# Redesigning a minibinder against a DUF3859 protein

The surface this binder covers, on a bacterial DUF3859 domain-containing protein, is a stretch of β-strands bordered by loops. It mixes aromatic and aliphatic side chains with charged ones and offers backbone groups for hydrogen bonding. The 76-residue binder meets it mainly with a long loop and its third strand.

Target sequence: MAKKKPDVSMHSHGLYDGWDRESKDLPNLVKITTEIETALDVEFGYILRIRNARNSKITFRIEHPPFKGPGGGIAPPFVGELYVKTNDFRFFLGDTIWAPVEDKRGEWRLITWLDGEKVADKTLTMV

Starting binder: MKYKYEYEKRPPFYASDENGDPSSYIYPALILIYEINEKGEEILIVNYVIFADYDLSEEEVEEKVKEKAEEIIKNQ

Predicted starting complex, target first:
């Protein structure tokens, strides 16, 4: 029997509508872009479509400008993991700008691995 | 070396199946892990995003946060 190979594509990237705590839906793309104006509550990132990879492990990392975390040191990157739940799966990776706004300006590098293989590595510039 | 953790309900991350329905990850939380130095200063060393099923109680989410935070601290 033939096995279907995992397939990962970037469904969209750029500026998205704001996060809605009451919704289970993925955010909606507003504009495909790698340069996004830095303002409070702006949501940016990418959506990956991941097919034929049920039970595969997603890991991710968000590298960001060197803003200060609580306690005064440079905040570490955001990292995490989750498992692919279906054979046609969509995953949003991104963030929403919070105060203070000015130190969020710069390059944000969003990296996703599937079972240790890099499947996305996108830099978005907050201008 | 002393550590503490906090978490925030900030779900910038989503996942869904082919129909757009959330799978089991609708309560992303950000785990913040601090190292406390000898002067008592708390320095953020880990930003870890955790995903929990949407039907979990707050107590169940807090338990998952505790388990993951303790695991991360143990590996420091």
């Amino acid at each position: 029997m033939a096995k279907k190979k995992p397939d990962v594509s970037m469904h969209s990237h750029g500026l998205y509508d704001g996060w809605d705590r009451e919704s289970k839906d993925l955010p909606n793309l507003v504009k495909i872009t790698t340069e996004i104006e830095t303002a409070l509550d702006v949501e940016f990132g990418y959506i990956l479509r991941i097919r034929n990879a049920r039970n595969s492990k997603i890991t991710f990392r968000i590298e960001h400008p060197p803003f200060k975390g609580p306690g005064g040191g440079i905040a570490p990157p955001f990292v995490g993991e989750l498992y692919v739940k279906t054979n046609d799966f969509r995953f949003f990776l991104g963030d929403t700008i919070w105060a203070p706004v000015e130190d969020k300006r710069g390059e944000w590098r969003l990296i996703t691995w599937l079972d240790g293989e890099k499947v996305a590595d996108k830099t978005l510039t907050m201008v | 070396m002393k550590y503490k953790y906090e978490y925030e309900k900030r779900p910038p991350f989503y996942a869904s199946d082919e129909n757009g329905d959330p799978s089991s990850y609708i309560y992303p939380a950000l785990i913040l892990i601090y190292e406390i130095n000898e002067k008592g200063e708390e320095i953020l060393i880990v930003n870890y995003v955790i995903f929990a099923d949407y039907d979990l109680s707050e107590e169940e989410v807090e338990e998952k946060v505790k388990e993951k935070a303790e695991e991360i601290i143990k590996n420091q």

Nothing here is measured: both the structures and the outcomes are computed. Each variant is made from the running best and compared with it. Residues belong to the binder unless labelled as the target's.

## P11N, Y14N, I26L

This variant, set against the starting design, shows a predicted gain in affinity. In the loop, N11 moves from target W19 to target R21. N14 gives up the tyrosine's broad contact around target W19 and L26, and its backbone bonds to target K24 instead of F92. On the second strand, L26 picks up target K85. The loop seems to have reseated, though no single change can claim the credit. This becomes the running best.

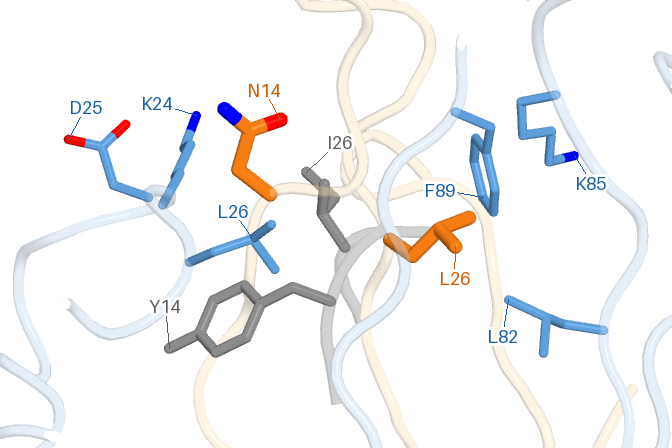
Y14N and I26L near target K24, L26 and K85, with the old binder laid onto the new pose, old side chains gray, new ones orange and target residues blue. These views use one predicted model apiece and draw its polar contacts as dashes; the description keeps to bonds found in a majority of the models.

## F13Y, I43K, V49I, A52L

These changes together help predicted binding and are carried forward. Y13 still lies against target W19 and L26, while third-strand I49 keeps its contact with target F60. K43 only grazes the target, and L52 has no steady contact. The A15 backbone gains a hydrogen bond to target R90. Isoleucine may fill the greasy site better, but the contacts barely differ.

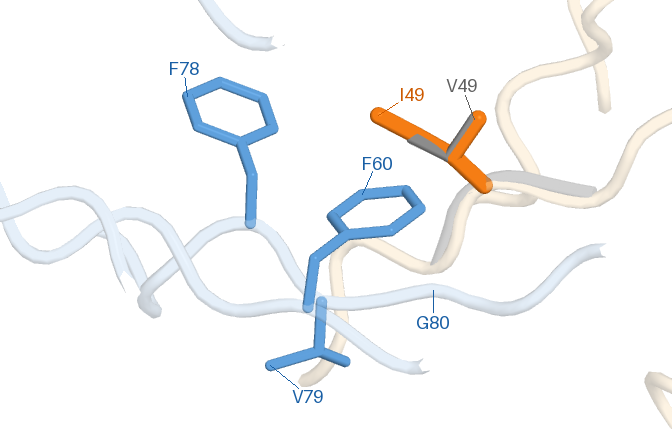
V49I beside target F60, F78 and V79.

## N19P, S24A, Y27Q

With these in place, predicted binding rises, giving a new running best. Positions 19 and 27 have no steady target contact, and 24 only brushes target K85 and T86, before and after. Elsewhere, F51 gains target F91 and N11 gains target W19. The effect may be indirect, perhaps through proline stiffening the loop.

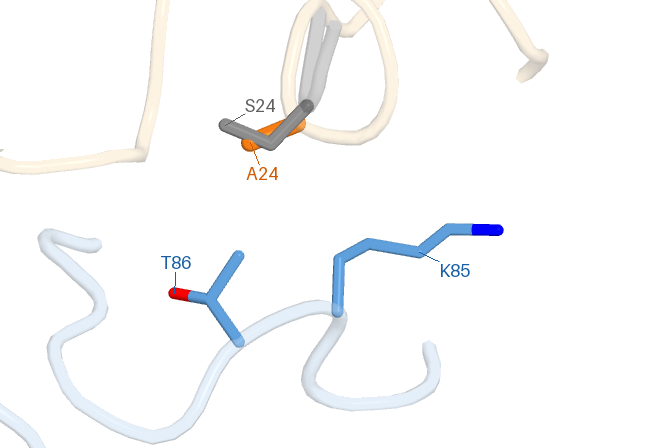
S24A near target K85 and T86.

## N11S, D17N, L30K, L44F

My read on the prediction here is a loss in affinity. S11 stays on target W19, N17 replaces a like-charge encounter with target D88 by a hydrogen bond, and K30 forms a salt bridge with target D95. However, F44 loses the backbone bond to target P70, and N47 its bond to target P76. The disturbed third strand may outweigh the new polar contacts.

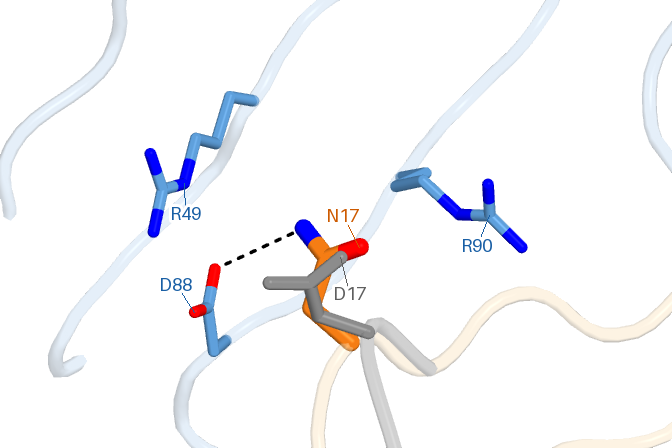
D17N among target R49, D88 and R90.

## S23Y, N47I, Y48Q

This variant, too, is predicted to lose affinity. Isoleucine cannot reproduce N47's side-chain hydrogen bond to the target P76 backbone. Q48 keeps target V79 but leaves G80, and L44 lets go of target P70. Loop position 23 remains marginal, so the third strand is the likelier source of the loss.

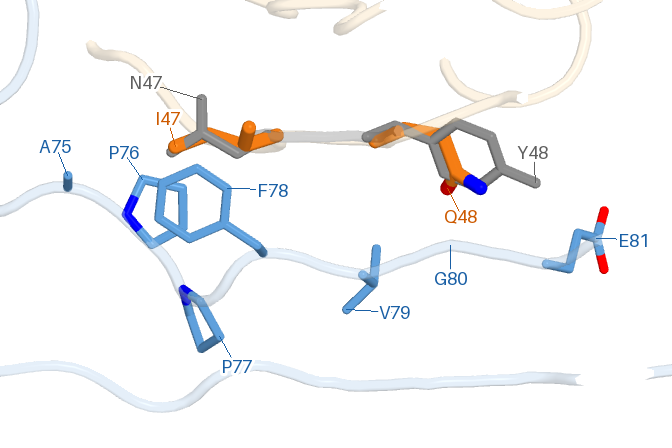
N47I and Y48Q along target P76 to E81.

## Y13F, A15L, I49V, Y54S

This set hurts predicted binding badly. In the running best, Y13 hydrogen-bonds to the target F92 backbone; F13 lacks the hydroxyl and also leaves target W19. S54 loses the tyrosine's packing and hydrogen bond with target K24. L15 adds target L82 and V49 keeps target F60, which apparently cannot make up for two weakened loop anchors.

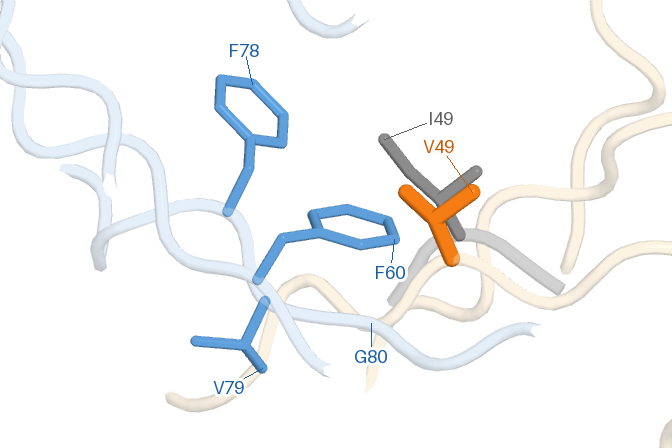
I49V beside target F60, F78 and V79.

## L30D, F51W, D53N, K68E

With these changes, modelled binding falls. D30 abandons target F78, as one might expect of a carboxylate facing an aromatic ring. N53 loses a salt bridge to target K85, and helix residue E68 loses one to target E81. W51 retains the phenylalanine's partners, so the lost contacts are the more obvious suspects.

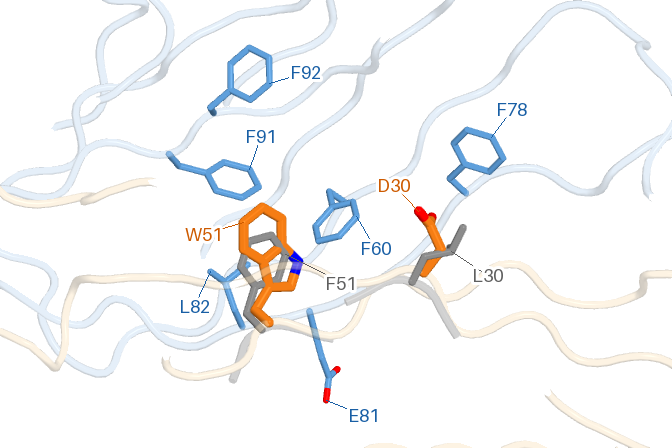
F51W and L30D with target F60, F78, L82 and F91.

## N11D, Y13K, L26Q

I read this prediction as weaker binding. D11 and K13 form salt bridges with target R21 and E43, respectively, while Q26 stays on target K85. But position 13 loses target L26 and F92, and the backbone bonds of N14 and A15 disappear. Exposed charge pairs are probably a poor trade for a well-seated loop.

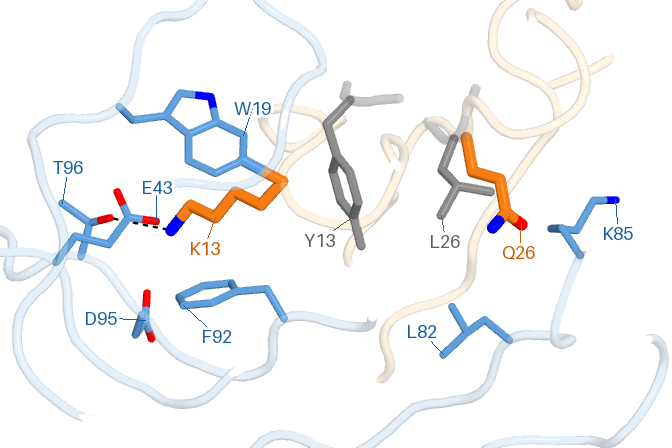
Y13K and L26Q near target W19, E43 and K85, with the old binder laid onto the new pose.

## Y13F, A15T, I49M

This variant shows a computed loss in affinity. F13 again gives up target W19 and F92, and T15 keeps target F89 but loses the backbone bond to target R90. M49 still reaches target F60, although L30, Y34 and N47 each shed packing. Both the loop and the strands appear to loosen.

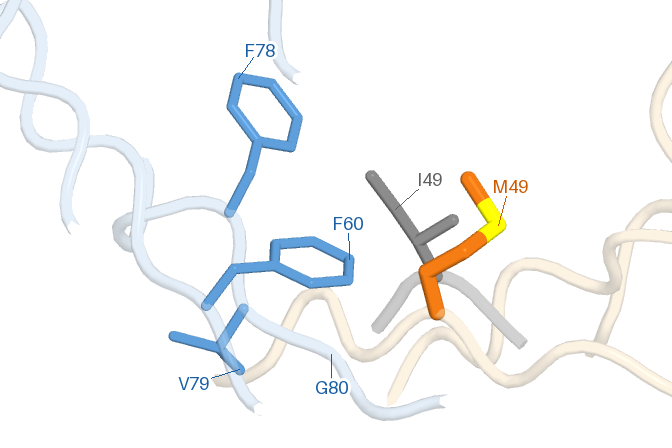
I49M beside target F60, F78 and V79.

## I45R, N47I, F51L, K68R

These changes sharply reduce predicted binding. R45 remains peripheral and R68 preserves the salt bridge to target E81. I47 again forfeits the bond to target P76, with L44 slipping off target P70, and the smaller L51 no longer reaches target F91. The third strand seems weakened at both ends.

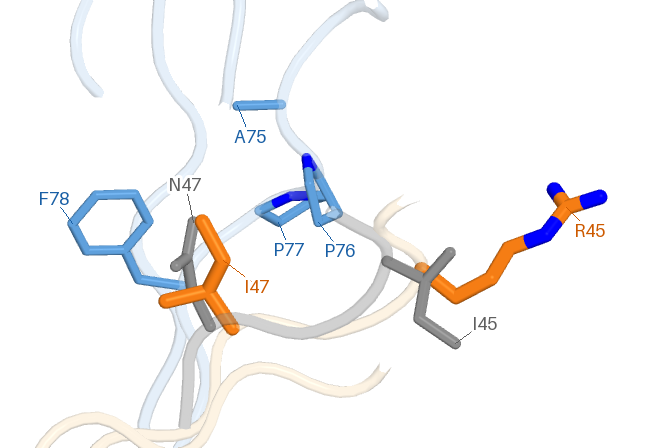
N47I and I45R near target P76 and F78.

## N11Q, N14S, D17E, F51Q

With this set in place, predicted binding drops. Q11 adds hydrogen bonds to target E43 and T96, but S14 and E17 lose their backbone bonds to target K24 and D88. Q51 keeps only target L82, leaving F60 and F91. A polar amide is probably ill suited to that hydrophobic cluster.

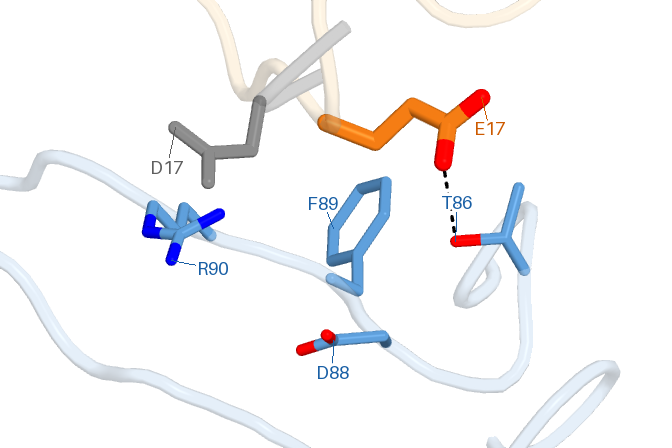
D17E near target D88 and R90, with the old binder laid onto the new pose.

## N14D, L26E, F51I

My read on this one is a large loss in predicted affinity. D14 keeps its backbone bond, and E26 gains a salt bridge with target K85. I51 is hydrophobic, yet it loses target F60 and F91, suggesting that this site needs a ring's reach as well. The added acids may also contribute.

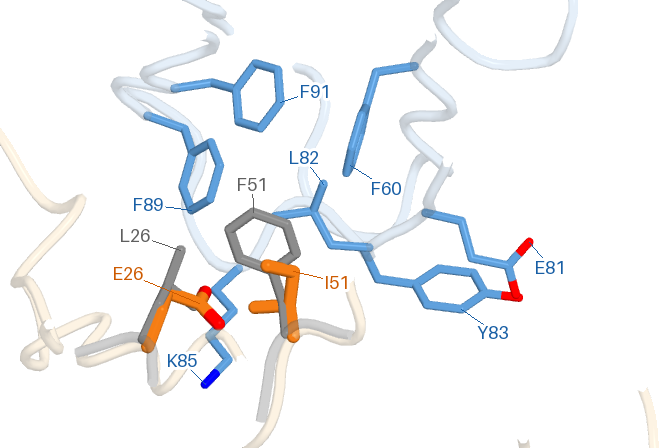
F51I and L26E with target F60, L82, K85 and F91.

## N14Y

This variant shows no real change in predicted affinity, so N14 stays. Either residue bonds to target K24 through its backbone, which may explain the tolerance. New S16 contacts with target T86 and D88 bring no evident benefit. Removing this tyrosine was therefore not necessarily what helped the first variant.

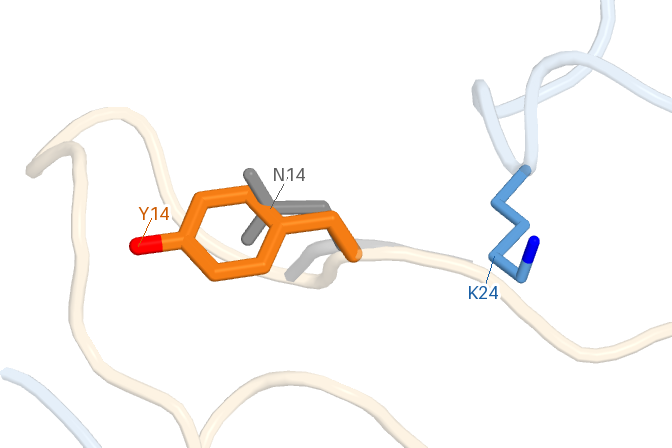
N14Y beside target K24.

## K68Y

This change neither helps nor hurts predicted binding and is not kept. The helix loses its salt bridge to target E81, while Y48 picks up a hydrogen bond to that glutamate. The bridge appears dispensable, or at least replaceable.

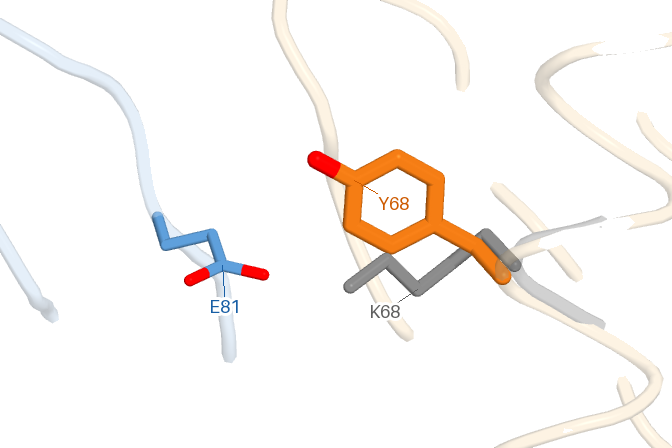
K68Y beside target E81.

## P12Q, D17E, L44Q, I45V

With these in place, modelled binding declines. Q12 gains target K24, and E17 trades its backbone bond to target D88 for a salt bridge with target R90. V45 stays peripheral. Q44 loses both packing and backbone bonding with target P70, so leucine may suit this proline-rich loop better.

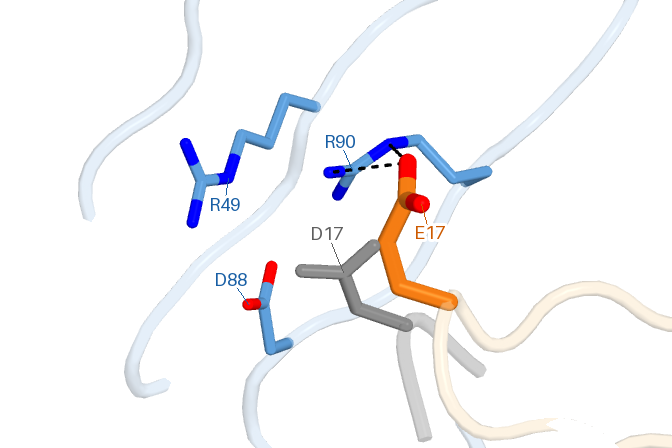
D17E among target R49, D88 and R90.

## D55F

I read the prediction as a gain in affinity, and F55 joins the running best. Neither residue at this loop position makes steady target contact, and the only other difference is that L26 leaves target K85. The change is isolated, but the contacts do not explain its benefit.

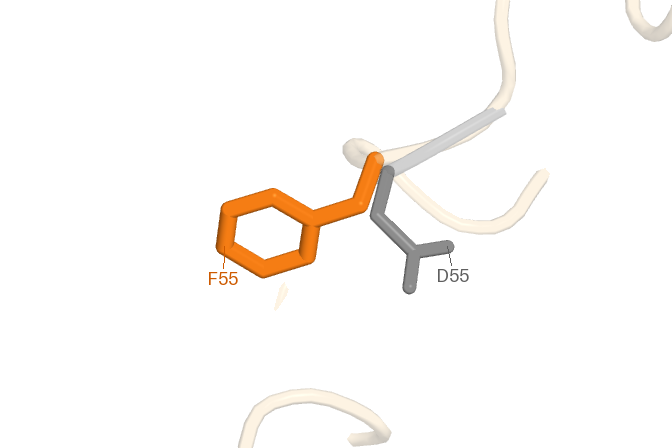
D55F, with no target residue close enough to draw.

## Y13F, L30M, K43R

This variant comes out with lower predicted affinity. M30 keeps target F78, and R43 remains marginal. F13 holds target W19 and L26 but lacks the bond to target F92, again pointing to the hydroxyl. F51 also loses target F91, and Y54 its bond to target K24, so the cause is not isolated.

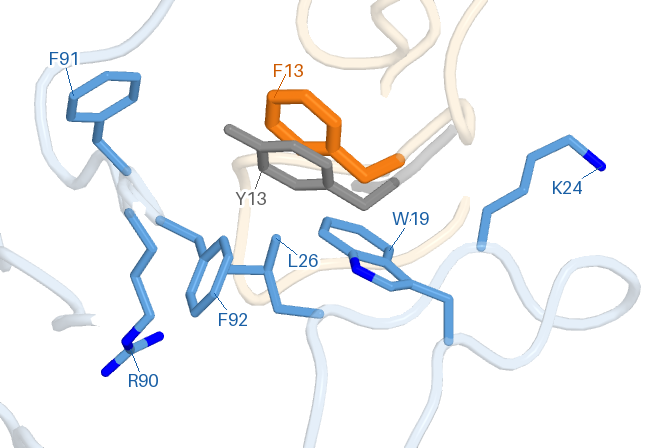
Y13F among target W19, L26 and F92.

## N14Y, S16G, A29V

These changes make little difference to predicted binding and are set aside. Y14 preserves the backbone bond to target K24, and second-strand position 29 stays out of contact. G16 loses a bond to target R90, possibly offset by D17's new backbone bond to target D88.

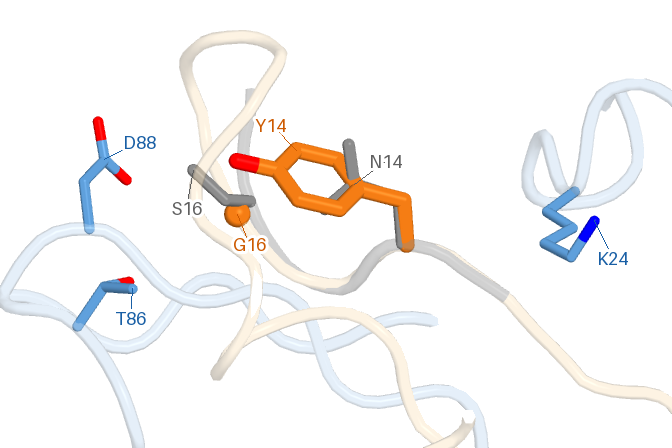
N14Y and S16G near target K24, T86 and D88.

## N14S, L30R, Y48H

With this set, predicted binding falls steeply. S14 keeps its backbone bond, and H48 adds a hydrogen bond to target E81. R30 exchanges packing on target F78 for a salt bridge with target D95, while N47 loses its hold on target P76. The new polar contacts seem unable to replace those around target F78.

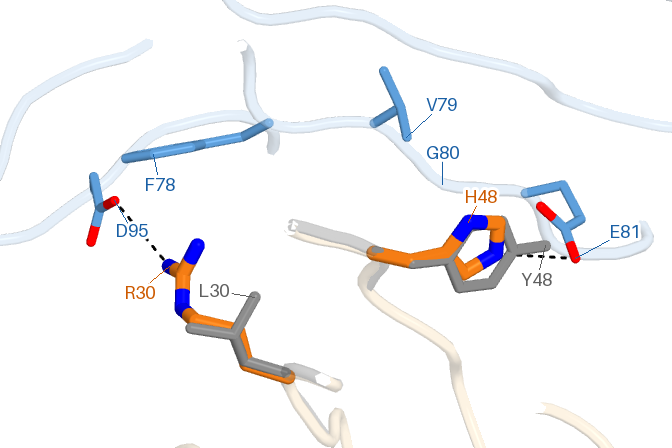
Y48H and L30R with target F78, E81 and D95.

## What this target wants from a binder

The overall best design combines the first three variants with D55F. It is predicted to bind far better than the start, with a confidently modelled interface.

Final binder: MKYKYEYEKRNPYNASDEPGDPSAYLQPALILIYEINEKGEEKLIVNYIIFLDYFLSEEEVEEKVKEKAEEIIKNQ

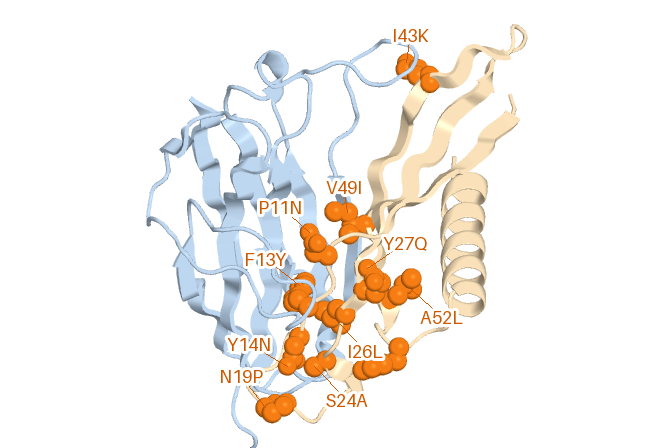
The final complex, with the target pale blue, the binder pale orange and side chains that differ from the start as orange spheres.

The predictions favor a third strand that pairs with the target V79 backbone and covers the neighbouring hydrophobic surface. That means leucine at 44 on target P70 and P76, asparagine at 47 bonding to target P76, tyrosine at 48 over target V79, isoleucine at 49 on target F60, and phenylalanine at 51 spanning target F60, L82 and F91. Second-strand L30 helps cover target F78.

In the loops, they favor tyrosines that both pack and hydrogen-bond: Y13 at target W19, L26 and F92, and Y54 at target K24. Small A15 sits on target F89 and pairs with the target R90 backbone. Position 14 accepts asparagine or tyrosine, K68's salt bridge is optional, and F55 is favored without touching the target.

The predictions argue against charge at 30, a smaller or polar residue at 51, isoleucine at 47 and loss of Y13's hydroxyl, though these inferences all come from combined changes. Above all, they disfavor buying a new salt bridge at the cost of packing or backbone hydrogen bonds.